User: The target is an archaeal protein containing a formamidopyrimidine-DNA glycosylase catalytic domain: MPLGDPSGGSFEYTVEGLPESLAGAFIPVRDTGSSSRFYNRVLKMDLVSDDGETAVVGRKGFYLVLRKSQIFGVDTGIILGVDNPYDLHRRFIDEGVVFVRDPLRGPIGVYTSFRDEDGNVLHAVDRRAMGQRVDPPGTETDH

The starting binder is this nanobody, numbered sequentially: DVQLVESGGGLVQPGGSLRLSCAASESIIRKYAMAWYRQGPGEQRELVAVIYIGGNTDYADSVKGRFTISRDNAKNMVYLLMSNLRPEDTAVYYCNRYPGGPWGQGTQVTVSS

Backbone model:
């Protein structure tokens, strides 16, 4: 049956029909099997599918799509929300993960940046700071 | 062209057990996380259990500790062992790849005294 048919109906209607969330991101990788093991070990993401060209790993409602590519080792632009970037940094260092930015305060809060096994860069930020836009009320520019 | 056939449902008393079976093609069971879903009368279909390619499992809170999902790749089978069944487990149970896809007929489980 097609997704969302009346007899099986798995989708809720939304009034706007616009995106409700960011569901995932693509990451170029050398090998889907090796890469999925990295994301499982380091980010505790479970392997959802792998056909050798594309693997999907997931955790807590978000997904990363590991796509076999001849071009990899890029800044993915992915920003993961975490409870504590300093704890993540310590844990990932113990796992042998290479960091390109230690946890430091920046424009989006405390964040850090690391490489996966193919050299792609991902970022992790204090999820509470990023979600709050911590400017006090009434700070829109007066000057 | 992939078919998933659920079986093993039936009428059972509260506290009883059933094992549901899902016959699947070899390619789908090896390439995808597999899941059991259920839909009670007037309810939306809900995820019950997932078994990932690597073997990790996840369960809905309502069934945790009572249900066990497993797979047998050699037989192209996925199972749901349900124990300590309750009336609220009454539903049509569906097997599918996770996070879902085309739905088959399912298998009815009725828990009633």
């Amino acid at each position: 049956m097609p997704l969302g048919d009346p007899s099986g109906g798995s989708f809720e209607y939304t009034v706007e029909g616009l995106p409700e969330s960011l569901a995932g991101a693509f990451i170029p990788v050398r090998d889907t099997g090796s890469s999925s093991r990295f994301y499982n070990r380091v980010l505790k993401m479970d392997l959802v599918s792998d056909d050798g060209e594309t693997a999907v790993v997931g955790r807590k409602g978000f997904y990363l799509v590991l796509r076999k590519s001849q071009i990899f080792g890029v800044d993915t632009g992915i920003i993961l929300g975490v409870d504590n970037p300093y704890d993540l940094h310590r844990r990932f260092i113990d796992e042998g993960v290479v960091f390109v930015r230690d946890p430091l305060r920046g424009p989006i809060g405390v964040y850090t940046s690391f490489r996966d096994e193919d050299g792609n860069v991902l970022h992790a930020v204090d999820r509470r700071a990023m979600g709050q836009r911590v400017d006090p009320p009434g700070t829109e520019t007066d000057h | 062209d992939v078919q998933l056939v659920e079986s093993g449902g039936g009428l059972v008393q509260p506290g009883g057990s059933l094992r549901l079976s899902c016959a699947a093609s070899e390619s789908i069971i090896r390439k995808y996380a597999m899941a059991w879903y259920r839909q009670g009368p007037g309810e939306q279909r809900e995820l019950v259990a997932v078994i990932y390619i690597g073997g990790n499992t996840d369960y809905a809170d309502s069934v945790k500790g009572r249900f066990t999902i497993s797979r047998d790749n050699a037989k192209n089978m996925v199972y749901l062992l349900m124990s300590n069944l309750r009336p609220e487990d009454t539903a049509v149970y569906y097997c599918n790849r996770y996070p879902g896809g085309p739905w088959g007929q399912g298998t009815q489980v009725t828990v009633s005294s």

How does it sit on the target?

Reply: It has no reliably predicted position. Every structure and outcome here is a model's computed view of the interface, not an experimental measurement.

User: What happens with Y52D and I53K in CDR2?

Reply: Predicted binding is weaker. Charges replace an aromatic and an aliphatic side chain, but neither design docks convincingly, so contacts cannot explain the decline.

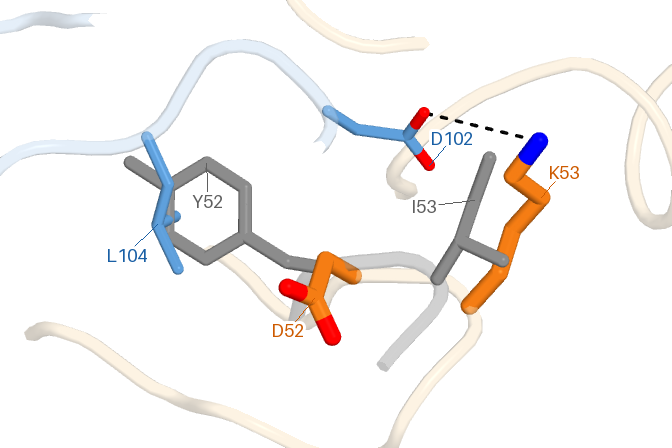
Y52D and I53K near target Asp102 and Leu104, with the old binder overlaid on the new pose (old side chains gray, new orange, target residues blue). Each close-up shows one of several predicted models, with close polar atoms joined by dashes; the text counts only contacts that most of the models share.

User: And K31Y in CDR1 with N56Y in CDR2?

Reply: The pair is expected to hurt. The tyrosines add aromatic surface, yet the binder's placement stays uncertain.

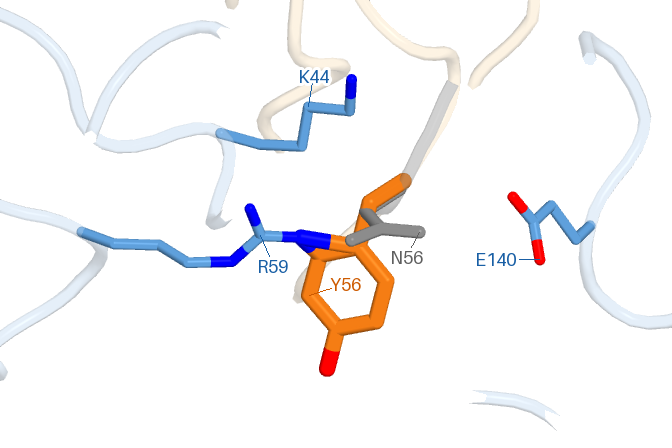
N56Y near target Lys44, Arg59 and Glu140, with the old binder overlaid on the new pose.

User: What about Y98H in CDR3?

Reply: This candidate is less likely to bind, by the model. The ring becomes smaller and more polar, with no dependable interface to show why that matters.

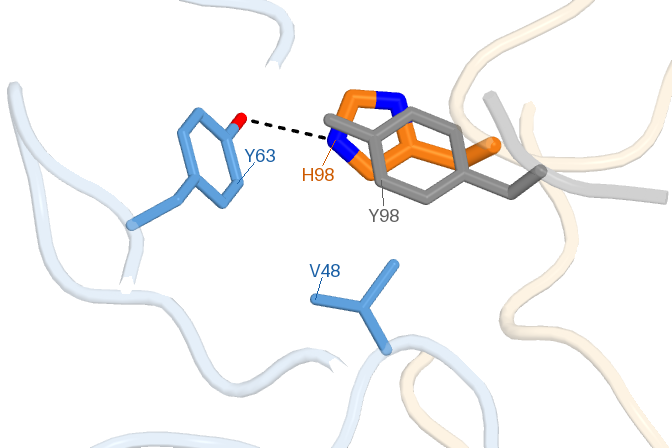
Y98H with target Val48 and Tyr63.

User: How does Y52K fare with P102I in CDR3?

Reply: Together they are expected to reduce affinity. There is still no settled pose to interpret, and the starting design remains the incumbent.

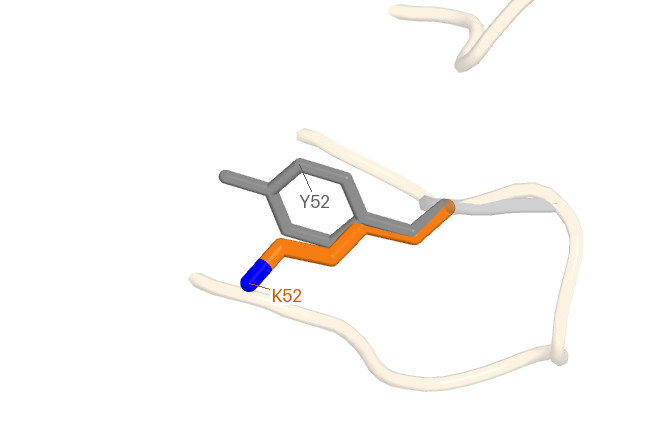
Y52K, with the old binder overlaid on the new pose and no target residue near enough to draw.

User: What do I53L and N56R do in CDR2?

Reply: Predicted binding is stronger, and this candidate becomes the incumbent. A defined pose emerges along a target strand. Binder Leu53 forms a backbone-to-backbone hydrogen bond with target Leu47 and rests against Leu47 and Ser49. Binder Arg56 lies against target Asp46, their opposite charges forming a salt bridge. Either mutation, or both, could be responsible.

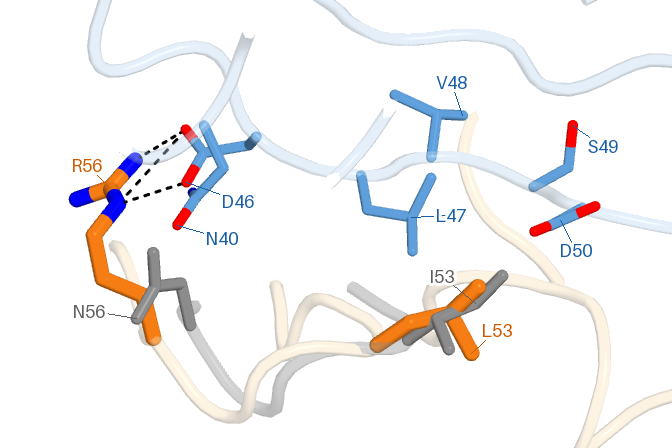
I53L and N56R with target Asn40 and Asp46 through Asp50.

User: Next, R56G with P99Q in CDR3?

Reply: These are expected to hurt. Gly56 gives up the salt bridge, and in the shifted pose binder Asp58 comes near target Asp46, where like charges may repel. Binder Gln99 trades proline's contact with target Met1 for a hydrogen bond to Tyr63, which apparently cannot compensate.

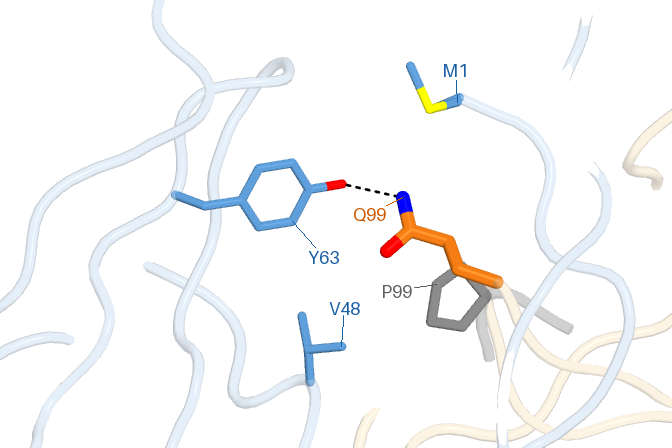
P99Q with target Met1, Val48 and Tyr63.

User: What about G54F in CDR2?

Reply: It is expected to enhance affinity greatly, and it joins Leu53 and Arg56 in the incumbent. Gly54 has no consistent target contact. With the pose adjusted, Phe54 nestles against target Ser36, Arg37 and Asn40 on a helix and Leu47 on the strand. The broad ring probably helps by covering surface across both elements.

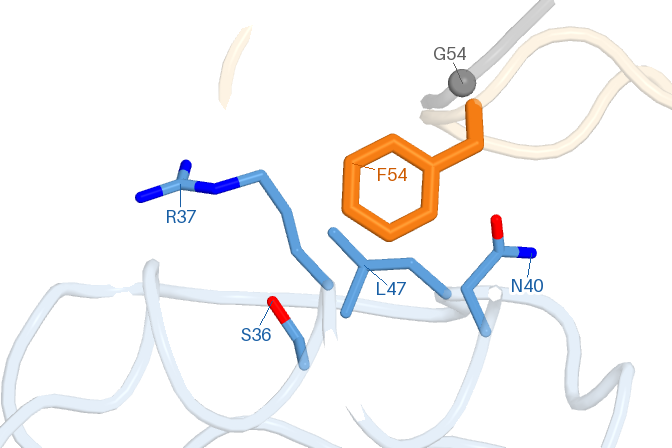
G54F with target Ser36, Arg37, Asn40 and Leu47.

User: And A33I in CDR1 with L53R?

Reply: Predicted binding is much weaker, and the pose becomes unreliable. In the incumbent, binder Ala33 touches target Val48 and hydrogen-bonds to it through the backbone, as Leu53 does with Leu47. Extra bulk at 33 or a charge at 53 could disturb this close pairing, but their effects cannot be separated.

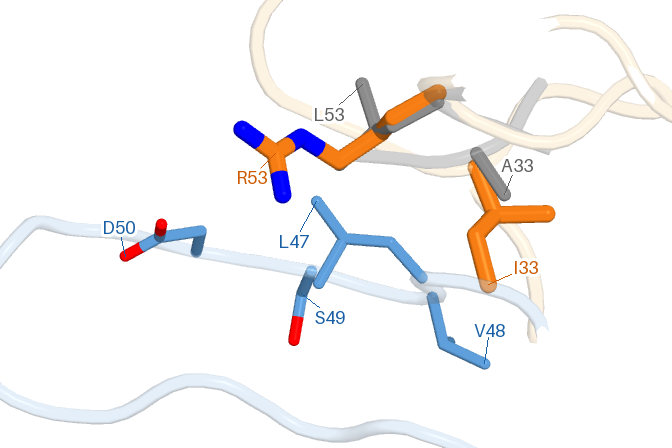
A33I and L53R near target Leu47 through Asp50, with the candidate overlaid on the incumbent's pose.

User: How about Y32F in CDR1 with F54S?

Reply: By the model, this candidate is far less likely to bind. No clear docking survives. Binder Tyr32, which leans on target Ser49, loses only its hydroxyl, while position 54 loses the whole ring that spans helix and strand. That makes F54S the likelier cause, though it is not isolated here.

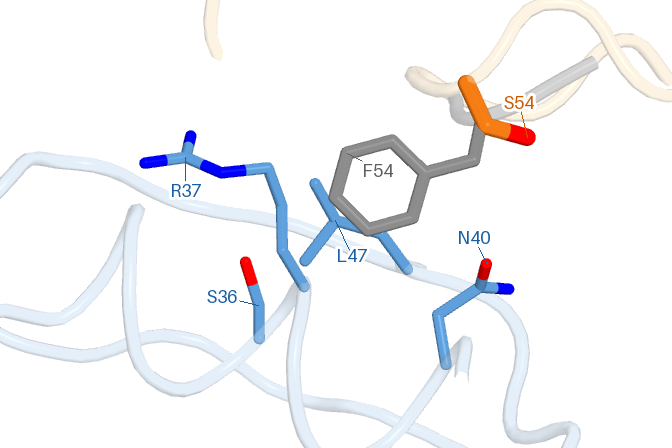
F54S with target Ser36, Arg37, Asn40 and Leu47.

User: What comes of R56S and P99L?

Reply: They are expected to reduce affinity. Binder Ser56 hydrogen-bonds to target Asp46 but cannot form a salt bridge, a plausible source of the loss. As the pose moves, Leu99 grazes target Tyr63 where proline grazes Val48, and binder Tyr52 gains contact with Leu47.

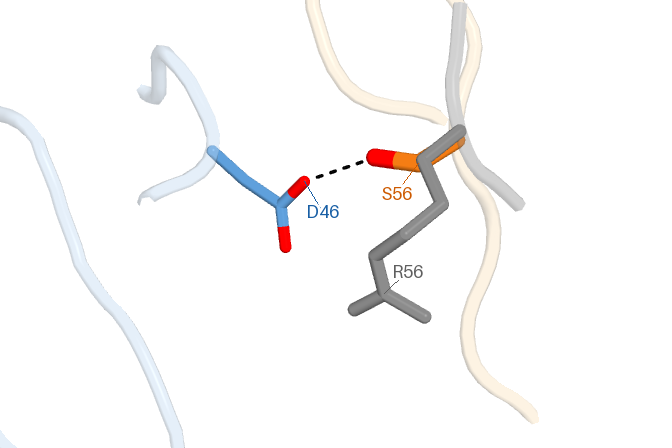
R56S with target Asp46.

User: And Y52H alone?

Reply: Predicted binding is far weaker. Binder Tyr52 lies across target Asp46 and Val48, whereas with histidine the binder has no trustworthy placement. The smaller, more polar ring probably covers this stretch of strand poorly.

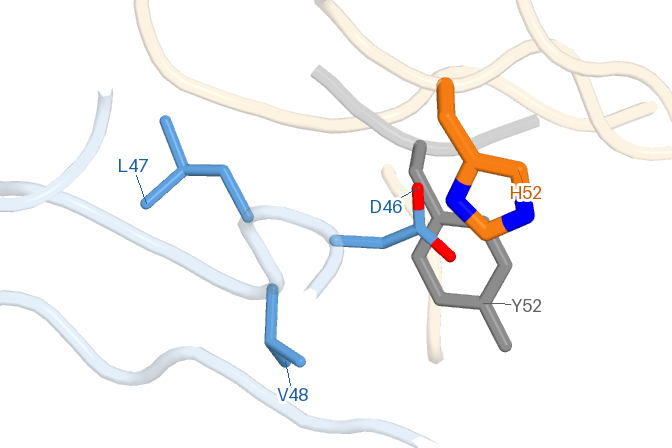
Y52H with target Asp46, Leu47 and Val48.

User: What does A33D do?

Reply: It is expected to hurt badly. The defined pose is lost, along with Ala33's backbone bond and packing against target Val48. A carboxylate is probably costly to bury beside valine, especially on a strand already carrying acidic residues.

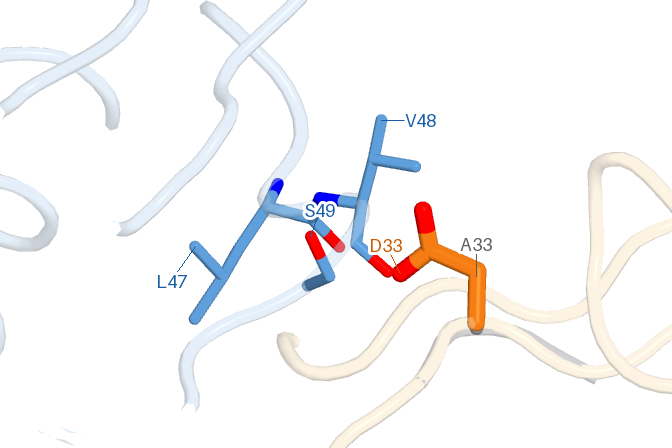
A33D near target Leu47, Val48 and Ser49, with the candidate overlaid on the incumbent's pose.

User: What about L53V with G101D in CDR3?

Reply: The model makes this candidate less likely to bind. Binder Val53 keeps the backbone bond and packing with target Leu47 but no longer reaches Ser49. The pose moves, and binder Lys31 loses its contact with target Asp51. Neither glycine nor aspartate at 101 touches the target consistently, so the shorter valine is a reasonable suspect, though the added charge may contribute.

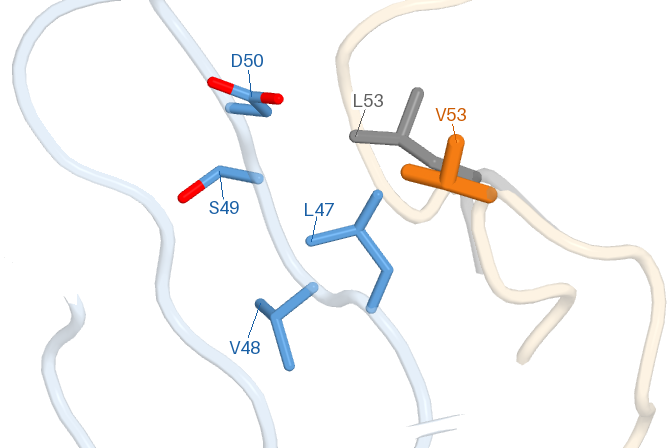
L53V with target Leu47 through Asp50.

User: How does P99M fare?

Reply: Predicted binding is essentially unchanged, so the incumbent stays. The pose shifts, and a glancing contact with target Val48 gives way to an equally light one with Tyr63. Methionine's length seems to gain little here.

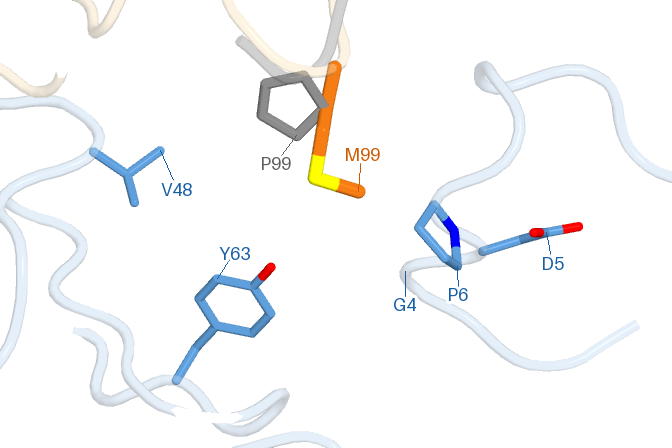
P99M with target Gly4, Asp5, Pro6, Val48 and Tyr63.

User: And F54V?

Reply: It is expected to reduce affinity sharply. In an altered pose, binder Val54 still meets target Leu47 but misses Ser36, Arg37 and Asn40. This suggests that being hydrophobic is not enough: the side chain must also reach the helix.

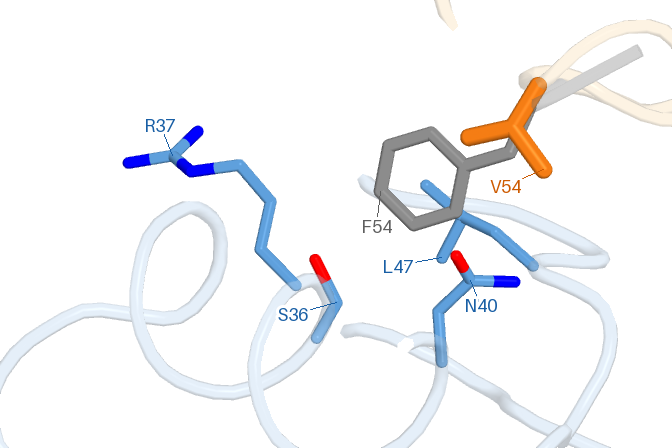
F54V with target Ser36, Arg37, Asn40 and Leu47.

User: What if F54V comes with R56N?

Reply: Predicted binding is much weaker than the incumbent's. The binder gives up both the ring against the helix and the positive charge beside target Asp46, and its position becomes uncertain. Since F54V alone retains a pose, Arg56 probably helps hold the binder in place.

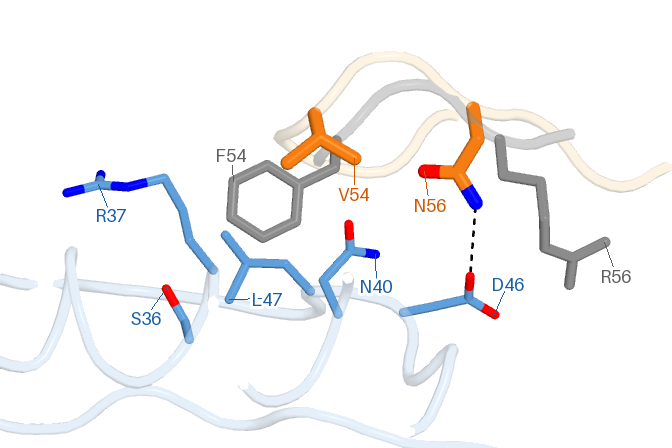
F54V and R56N with target Ser36, Arg37, Asn40, Asp46 and Leu47.

User: What about P99V?

Reply: Expected affinity stays about level, and the incumbent is kept. Despite a shift in pose, binder Val99 only brushes target Val48, as proline does, consistent with a position at the interface's edge.

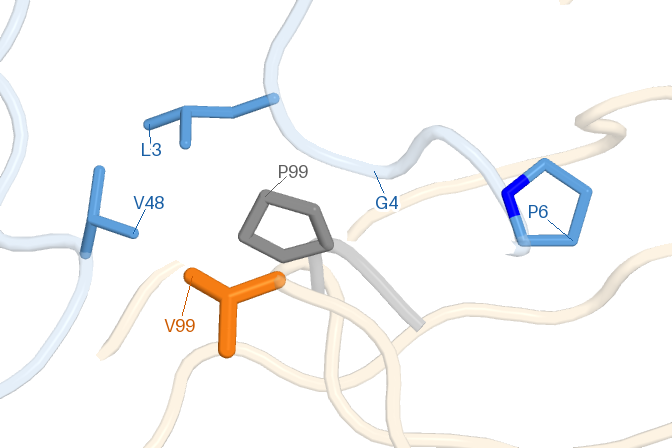
P99V with target Leu3, Gly4, Pro6 and Val48.

User: Which design is best overall, and what does this target want?

Reply: The best carries I53L, G54F and N56R: DVQLVESGGGLVQPGGSLRLSCAASESIIRKYAMAWYRQGPGEQRELVAVIYLFGRTDYADSVKGRFTISRDNAKNMVYLLMSNLRPEDTAVYYCNRYPGGPWGQGTQVTVSS

Its predicted binding is far stronger than the starting design's, although confidence in the modelled interface is only moderate.

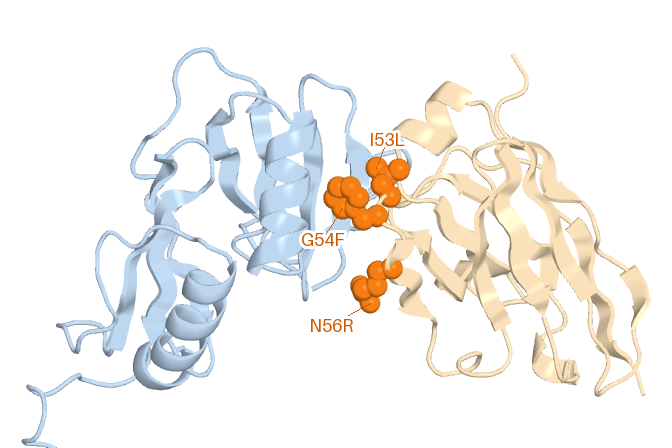
The final complex, with the target pale blue, the binder pale orange and side chains changed from the start as orange spheres.

The predictions favor a binder that lines CDR1 and CDR2 up along the target strand from Asp46 to Asp50. Backbone hydrogen bonds join binder Lys31 to target Asp50, Ala33 to Val48 and Leu53 to Leu47, while Lys31 also touches Asp51 and Tyr32 touches Ser49.

On the binder, they favor a small, uncharged residue at 33, tyrosine at 52 over target Asp46 and Val48, and leucine at 53 to reach Leu47 and Ser49. Position 54 does best with a large aromatic ring spanning the helix and Leu47, and 56 with a positive charge to meet Asp46. Position 99 tolerates methionine or valine without predicted gain.

They disfavor aspartate at 33, histidine at 52 and small side chains at 54. Removing Arg56, or replacing Leu53 with valine or arginine, also looks unfavorable, though that evidence comes only from paired mutations.